User: I want to learn what makes a nanobody better against one particular protein. The target is small ribosomal subunit protein uS17 from a Chloroflexota bacterium, possibly only one domain of it: MGNQKIRIGEVVSNKMDQTAIVSVTRKYKHKLYGKYIKRSKKYIAHDPENKTKIGSLVTITEIRPLSKTKRWLITNINE
The nanobody we start from, 120 residues numbered straight along the chain: QVQLQESGGGLVQPGGSLRLSCAASGSISSFLSMGWYRQDPGKGRELVALIIRRGSTSYAGSVKGRFTISRDNAKNTVYLEMSSLKPEDTAVYYCNAILPISGERANEFWGQGTQVTVSS

Folding the sequences together gives this model.
């Protein structure tokens, strides 16, 4: 139950047809020092609308892989 | 728990047409996506077509121009219109749906499959 992940991130590249690179930034509290650390991860996402622009805020959802590298789907453009 | 029931498969000659239906037990307007996958014996399932909640569609290159996915939210049903069918389209076709359960998680659901056979 709940095996598919949803992430919100920013499009940083859209060079390929129907494909966007989405950067998702998370903050963690460092256990020893109590400070927050920022980490970003890039995801290769399928863009069915082919309408994202660099800077777009998008919702990506994990799906059964479309290819070896493309296992995320843009399910919403948040602007 | 969402249940998906496929129908419309069968035997058809090359060049023929079929319409697959996938009836869902819940409101499909809330789903993140629905789609069709197909599987040959001994291989993994491959995407054929998908439709996301906003209505945009995507197709595998091998079926683009021949297959059309659509949905009817009032009937909670997704369709795959298949035309110009080829022997290589022979497979078990599975309906797939992704339903959000929180802001960070979703569930994936599958139907039991319907056989499409394209043979002269």
């Amino acid at each position: 139950m709940g095996n598919q992940k949803i992430r919100i991130g920013e499009v940083v590249s859209n060079k390929m047809d129907q494909t966007a690179i989405v950067s998702v930034t998370r903050k963690y509290k460092h256990k020893l020092y109590g400070k927050y650390i920022k980490r970003s991860k890039k995801y290769i996402a399928h863009d069915p609308e082919n309408k994202t622009k660099i800077g777009s805020l998008v919702t990506i959802t994990e799906i059964r892989p479309l290819s070896k590298t493309k296992r995320w789907l843009i399910t919403n453009i948040n602007e | 728990q969402v249940q998906l029931q496929e129908s419309g498969g069968g035997l058809v000659q090359p060049g023929g047409s079929l319409r697959l239906s996938c009836a869902a037990s819940g409101s499909i307007s809330s789903f993140l996506s629905m789609g069709w996958y197909r599987q040959d014996p001994g291989k993994g399932r491959e995407l054929v077509a998908l439709i996301i909640r906003r209505g945009s569609t995507s197709y595998a290159g091998s079926v683009k121009g021949r297959f059309t996915i659509s949905r009817d939210n009032a009937k909670n049903t997704v369709y795959l219109e298949m035309s110009s069918l080829k022997p290589e389209d022979t497979a078990v076709y599975y309906c797939n749906a992704i339903l959000p359960i929180s802001g960070e998680r979703a569930n994936e659901f599958w139907g039991q499959g319907t056989q499409v056979t394209v043979s002269s």
How does it sit on the target?

Expert: The modelling can't place it with any confidence, so no contact in the starting design can be trusted. The structures here are computed, and each verdict on binding comes from a score predicted for the interface, not from an experiment. The starting design is the first "running best"; a mutation is carried forward only if it is predicted to improve on that.

User: Take the mutation A to V at position 106, in CDR3, the third binding loop. A106 has no reliable contact to lose. Is this affinity-enhancing, affinity-reducing or neutral?

Expert: Affinity-reducing, by prediction. V106 has no trustworthy placement either, so the contacts can't explain the drop. V is bulkier than A, but whether that matters here is open. The starting design remains the running best.

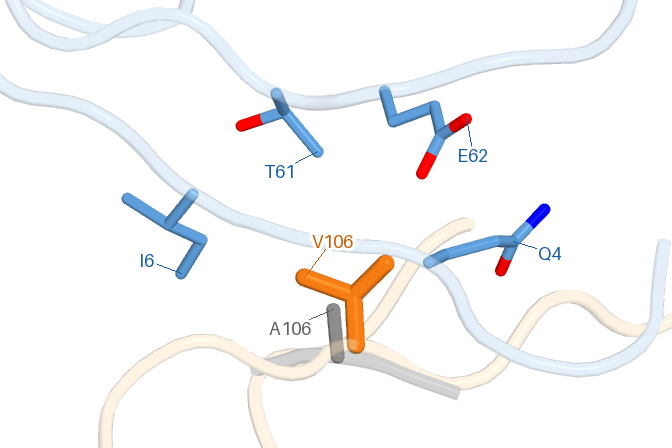
A to V at position 106, with the old side chain in gray, the new one in orange and target residues Q4, I6, T61 and E62 in blue. These views use one predicted model apiece and draw its polar contacts as dashes; the description keeps to bonds found in a majority of the models.

User: Next, L to G at position 32 in CDR1, the first binding loop. L32 also has no dependable contact yet. Is the new design a stronger binder than the running best?

Expert: No, it is predicted to be weaker, and A106 and L32 both stay. The pose is still unsettled. G takes away the whole greasy side chain, which may be the cost, though no contact confirms it.

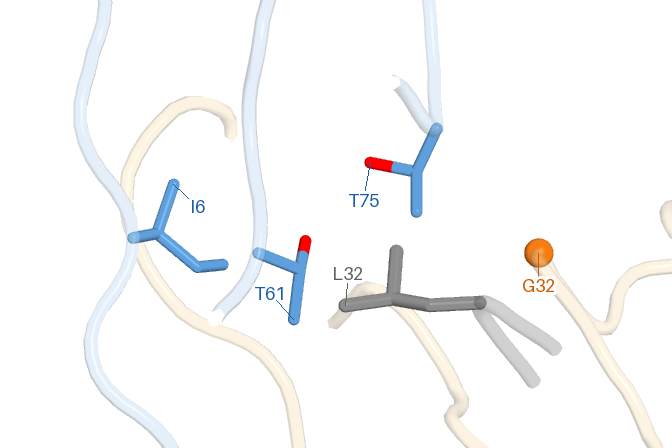
L to G at position 32, shown with target residues I6, T61 and T75.

User: What about L to N at position 50, in CDR2, the second loop? Again, nothing certain is known about what L50 touches. What happens to binding strength?

Expert: Predicted binding strength decreases, so L50 is kept. N50 gets no reliable pose. N is polar where L is greasy, which may count against it, but the contacts are silent.

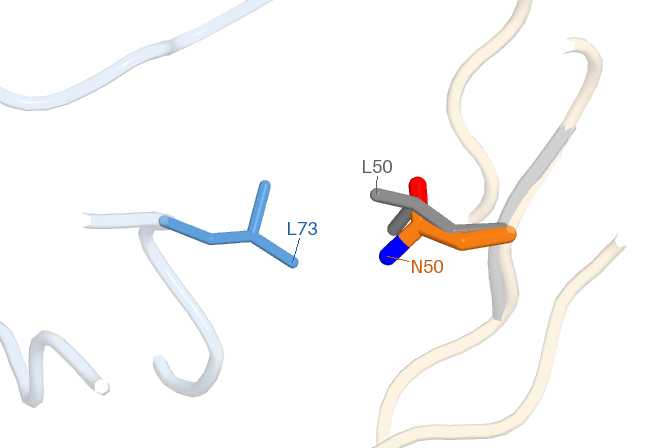
L to N at position 50, with the old binder laid onto the new pose and target residue L73 drawn.

User: Now G to I at position 103, in CDR3. G103 has no side chain to offer and no confident contact. How would you classify this one?

Expert: Affinity-enhancing, by prediction, and it becomes the running best. The complex now has a usable pose, in which I103 only grazes the target's I6. So slight a contact can't account for much by itself; perhaps any side chain steadies the loop better than G does.

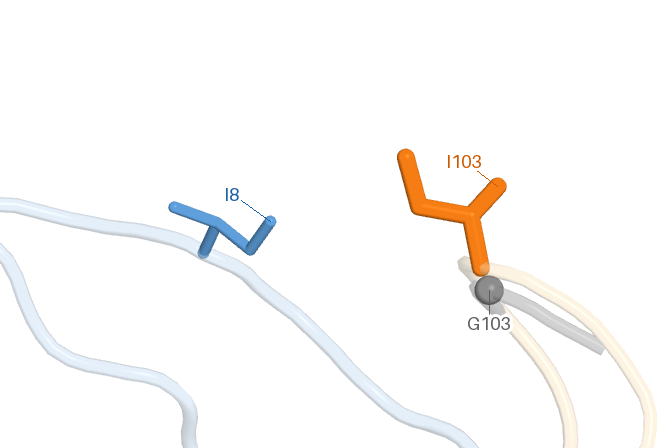
G to I at position 103, shown with target residue I8.

User: With I103 in place, consider I to L at position 98, where CDR3 begins. I98 rests against the target's T61. Is the L98 design stronger?

Expert: No, it is predicted to be equivalent, and I98 stays. L98 leans on the target's Q4 instead of T61. Elsewhere, the binder's Q1 and N107 now touch M1, and E108 touches G2. The two side chains are equally greasy and alike in size, which probably explains the tie.

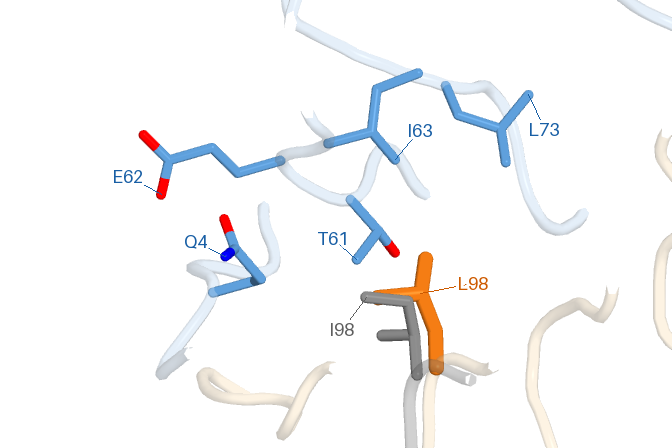
I to L at position 98, shown with target residues Q4, T61, E62, I63 and L73.

User: Back to position 32, this time L to Q. In the running best, L32 nestles against the target's I6, T61 and T75. What is the impact on binding strength?

Expert: A large predicted decrease, so L32 stays. The Q32 design loses its confident pose altogether. Q is about as long as L but polar, so it likely makes a poor partner for a greasy neighbour such as I6.

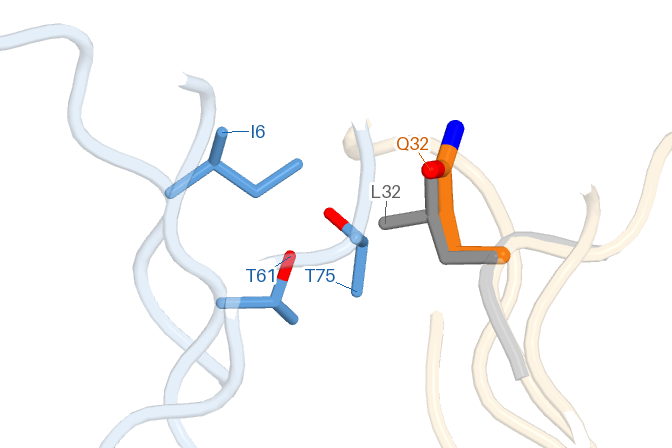
L to Q at position 32, with the variant laid onto the earlier design's pose and target residues I6, T61 and T75 drawn.

User: And I to R at position 103? I103 makes only that light contact with I6. Enhancing, reducing or neutral?

Expert: Neutral, by prediction, and I103 is kept. R103 grazes I6 just as lightly. With so little contact on either side of the swap, even a change from greasy to charged seems to matter little.

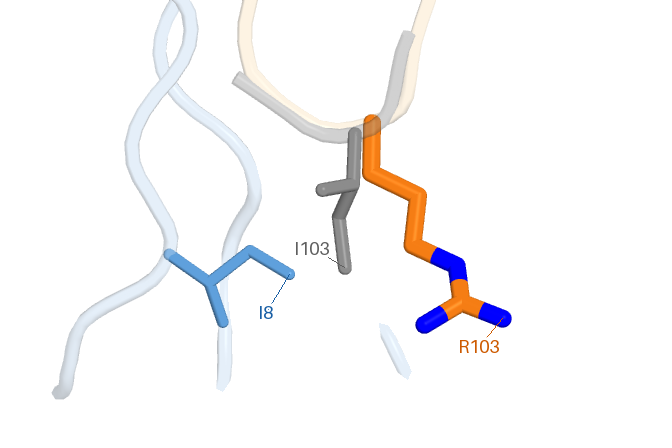
I to R at position 103, shown with target residue I8.

User: Try L to I at position 32, then, where L32 covers I6, T61 and T75. Is this a stronger binder than the running best?

Expert: No, the two are predicted to be equivalent, and L32 stays. I32 keeps T61 and T75 but gives up I6. It is as greasy as L and much the same size, which probably preserves the fit.

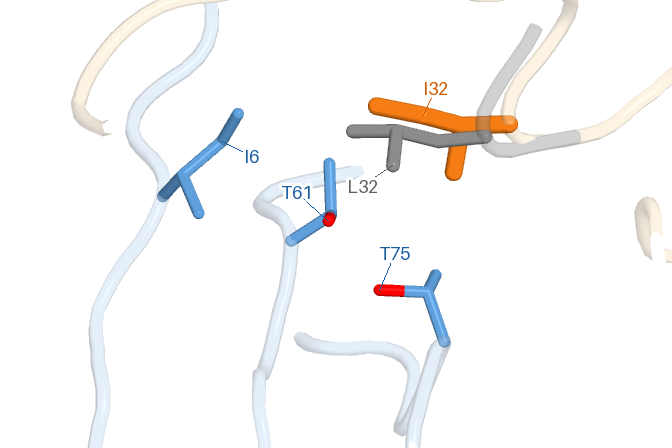
L to I at position 32, shown with target residues I6, T61 and T75.

User: Consider S to Q at position 102, in CDR3 beside I103. S102 has just a glancing contact with I6. How does binding strength respond?

Expert: It is predicted to fall sharply, and S102 stays. The Q102 design has no dependable pose. Q is considerably larger than S, so crowding in the loop is one possible reason, but the lost contact is too small to explain the size of the drop.

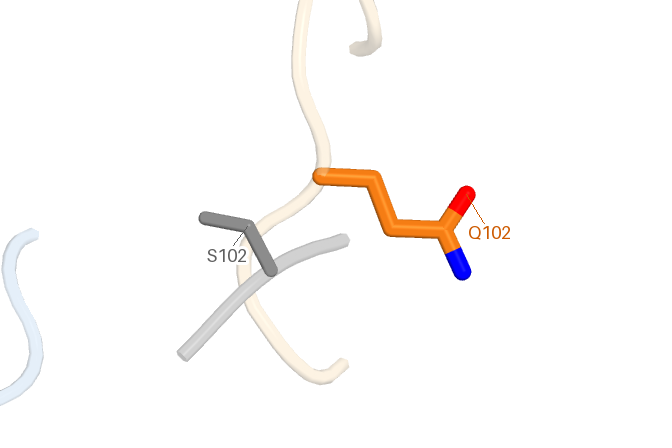
S to Q at position 102, with the variant laid onto the earlier design's pose and no target residue close enough to be drawn.

User: Position 103 again: I to V, a slightly smaller greasy residue. I103 still only brushes I6. What class does it fall in?

Expert: Neutral, by prediction, so I103 remains. V103 brushes I6 in the same way. The binder's S58 loses its contact with H46, without a visible penalty. The trimmed side chain had little contact to lose.

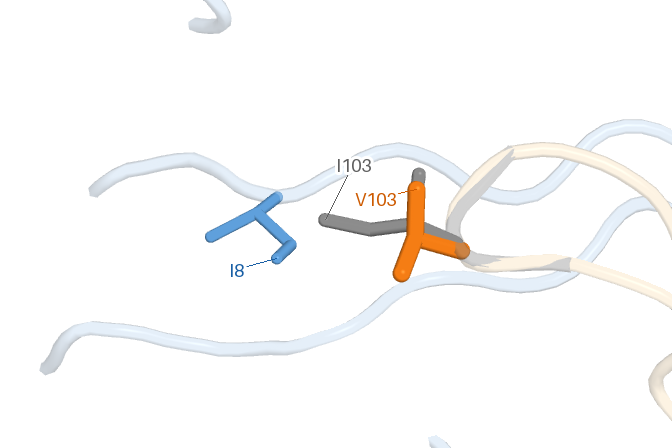
I to V at position 103, shown with target residue I8.

User: And I to L at position 103, from the same light touch on I6? Is it stronger?

Expert: No, it is predicted to be equivalent, and I103 is retained. L103 touches I6 no more firmly, while the binder's I52 picks up a contact with T75. L and I are so alike that a tie is unsurprising.

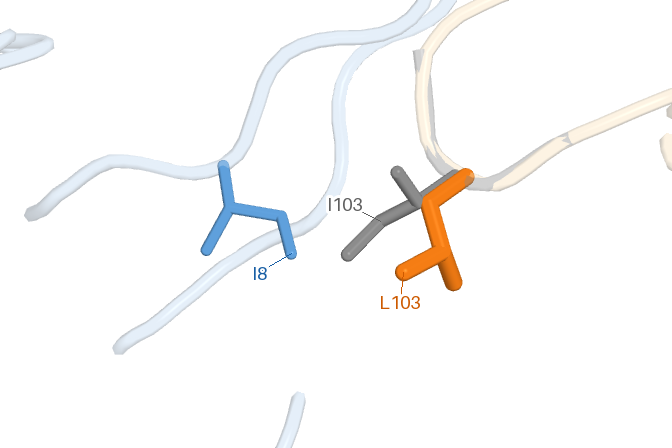
I to L at position 103, shown with target residue I8.

User: Now S to V at position 33, in CDR1 next to L32. S33 comes only lightly against the target's L73. What is the effect on binding strength?

Expert: Predicted binding strength increases, and V33 joins I103 in the running best. V33 sits firmly against L73. I52 also gains T75, while S58 loses H46. The likely reason is that a greasy side chain suits L73 better than a small polar one.

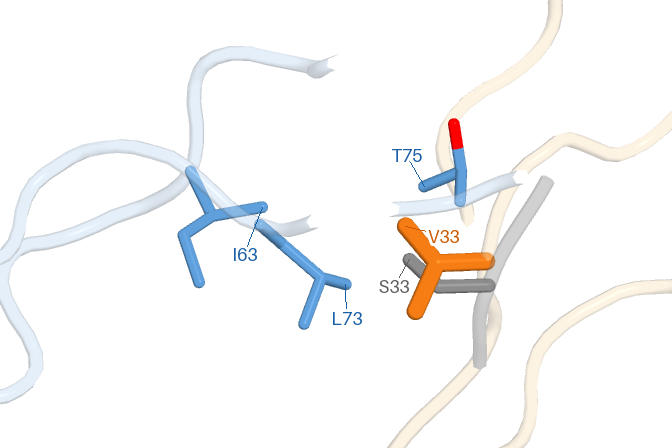
S to V at position 33, shown with target residues I63, L73 and T75.

User: On that design, take R to S at position 54, in CDR2. R54 lies against the target's N76. Would you call it enhancing, reducing or neutral?

Expert: Affinity-enhancing, by prediction, so S54 is carried forward with I103 and V33. S54 itself has no steady contact with the target. Nearby, though, T57 now hydrogen-bonds to E49 through both its backbone and its side chain. The shorter residue may let the loop settle differently, and the contact with N76 seems to have been worth little.

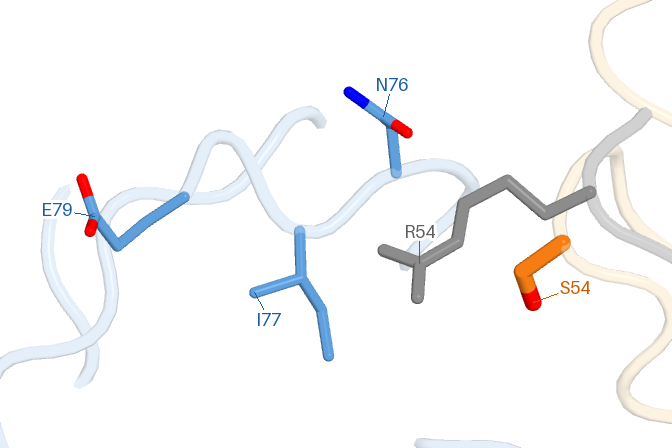
R to S at position 54, shown with target residues N76, I77 and E79.

User: What of S to Y at position 58, at the end of CDR2? S58 touches H46 and hydrogen-bonds to it. Is the Y58 design stronger than the running best?

Expert: No, it is predicted to be much weaker, and S58 stays. Y58 still lies against H46 and gains a hydrogen bond to R71, and S56 gains one to E49. But L50 loses L73, I52 loses P48, and T57 loses its side-chain hydrogen bond to E49. The bulky aromatic ring probably disturbs its neighbours more than its own new contacts repay.

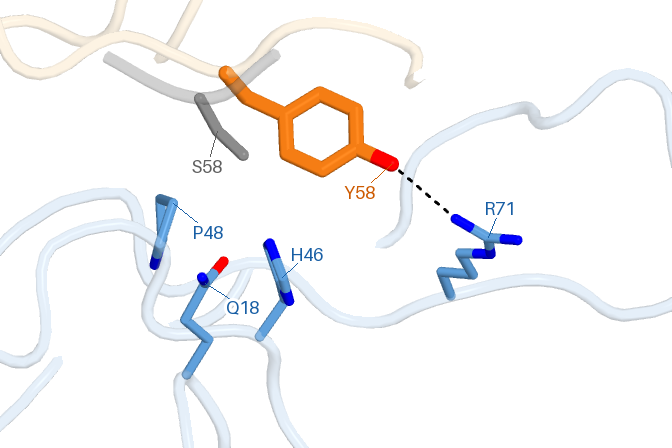
S to Y at position 58, shown with target residues Q18, H46, P48 and R71.

User: Next, E to R at position 108, late in CDR3, where E108 rests against the target's Q4. What happens to binding strength?

Expert: A large predicted decrease, so E108 is kept. R108 still touches Q4 and adds a backbone-to-backbone hydrogen bond with G2, and F109 reaches M1. In exchange, L32 loses T61, A106 loses I6 and W110 loses R64. This target is rich in K and R, so turning a negative charge positive may well cause repulsion.

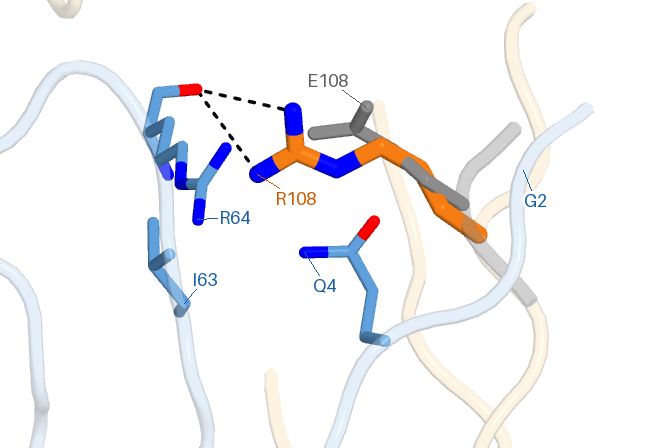
E to R at position 108, shown with target residues G2, Q4, I63 and R64.

User: And S to R at position 30, in CDR1? S30 has no steady contact with the target. How is that classified?

Expert: Neutral, by prediction, and S30 stays. R30 finds no steady contact either, which fits a position that seems to lie outside the interface.

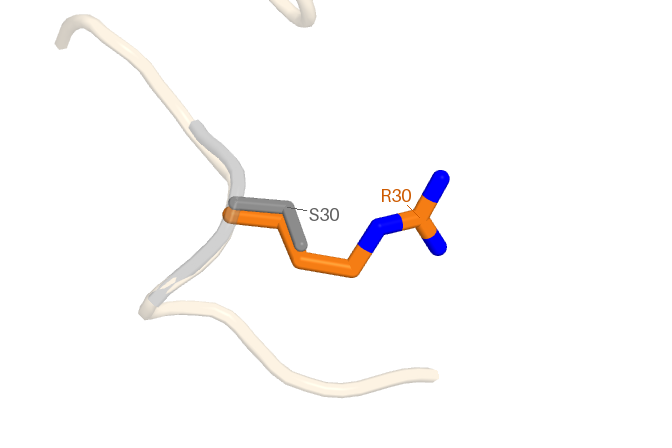
S to R at position 30, with no target residue close enough to be drawn.

User: So which design is the overall best, and how does it sit?

Expert: The one carrying I103, V33 and S54, predicted to be far better than the starting design: QVQLQESGGGLVQPGGSLRLSCAASGSISSFLVMGWYRQDPGKGRELVALIIRSGSTSYAGSVKGRFTISRDNAKNTVYLEMSSLKPEDTAVYYCNAILPISIERANEFWGQGTQVTVSS
Its modelled interface is only moderately confident. L32, V33, L50 and I52 gather around I6, P48, T61, L73 and T75. Beside them, T57 hydrogen-bonds to E49 and S58 to H46. In CDR3, the backbones of E104 and A106 hydrogen-bond with those of I6 and Q4, and N107's side chain bonds to the backbone of G2.

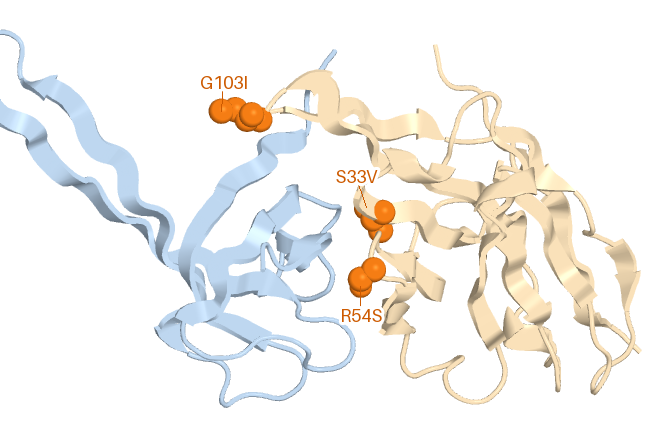
The whole final complex, with the target in pale blue, the binder in pale orange and the side chains that differ from the starting design as orange spheres.

User: What does this target want from a binder, then?

Expert: The predictions favor a greasy patch facing I6, L73 and T75. Position 32 wants a greasy side chain: L and I come out level, while G and Q both do worse. V beats S at position 33. L beats N at position 50, though that was judged before there was a reliable pose. I and L are interchangeable at position 98.

Around this patch, small residues do well. S is favored over Y at position 58 and over Q at position 102, and S beats R at position 54. A beats V at position 106, again without a trustworthy pose to say why. At position 108, keep the negative E and avoid R, since the target is so basic.

Position 103 mainly needs not to be G: I, V, L and R are all predicted to perform alike. Position 30 tolerates R but gains nothing from it. T57, E104 and N107 also appear to hold the interface, but no mutation tests them, so their importance is inferred from contacts alone. Whether any of these designs really binds remains unknown.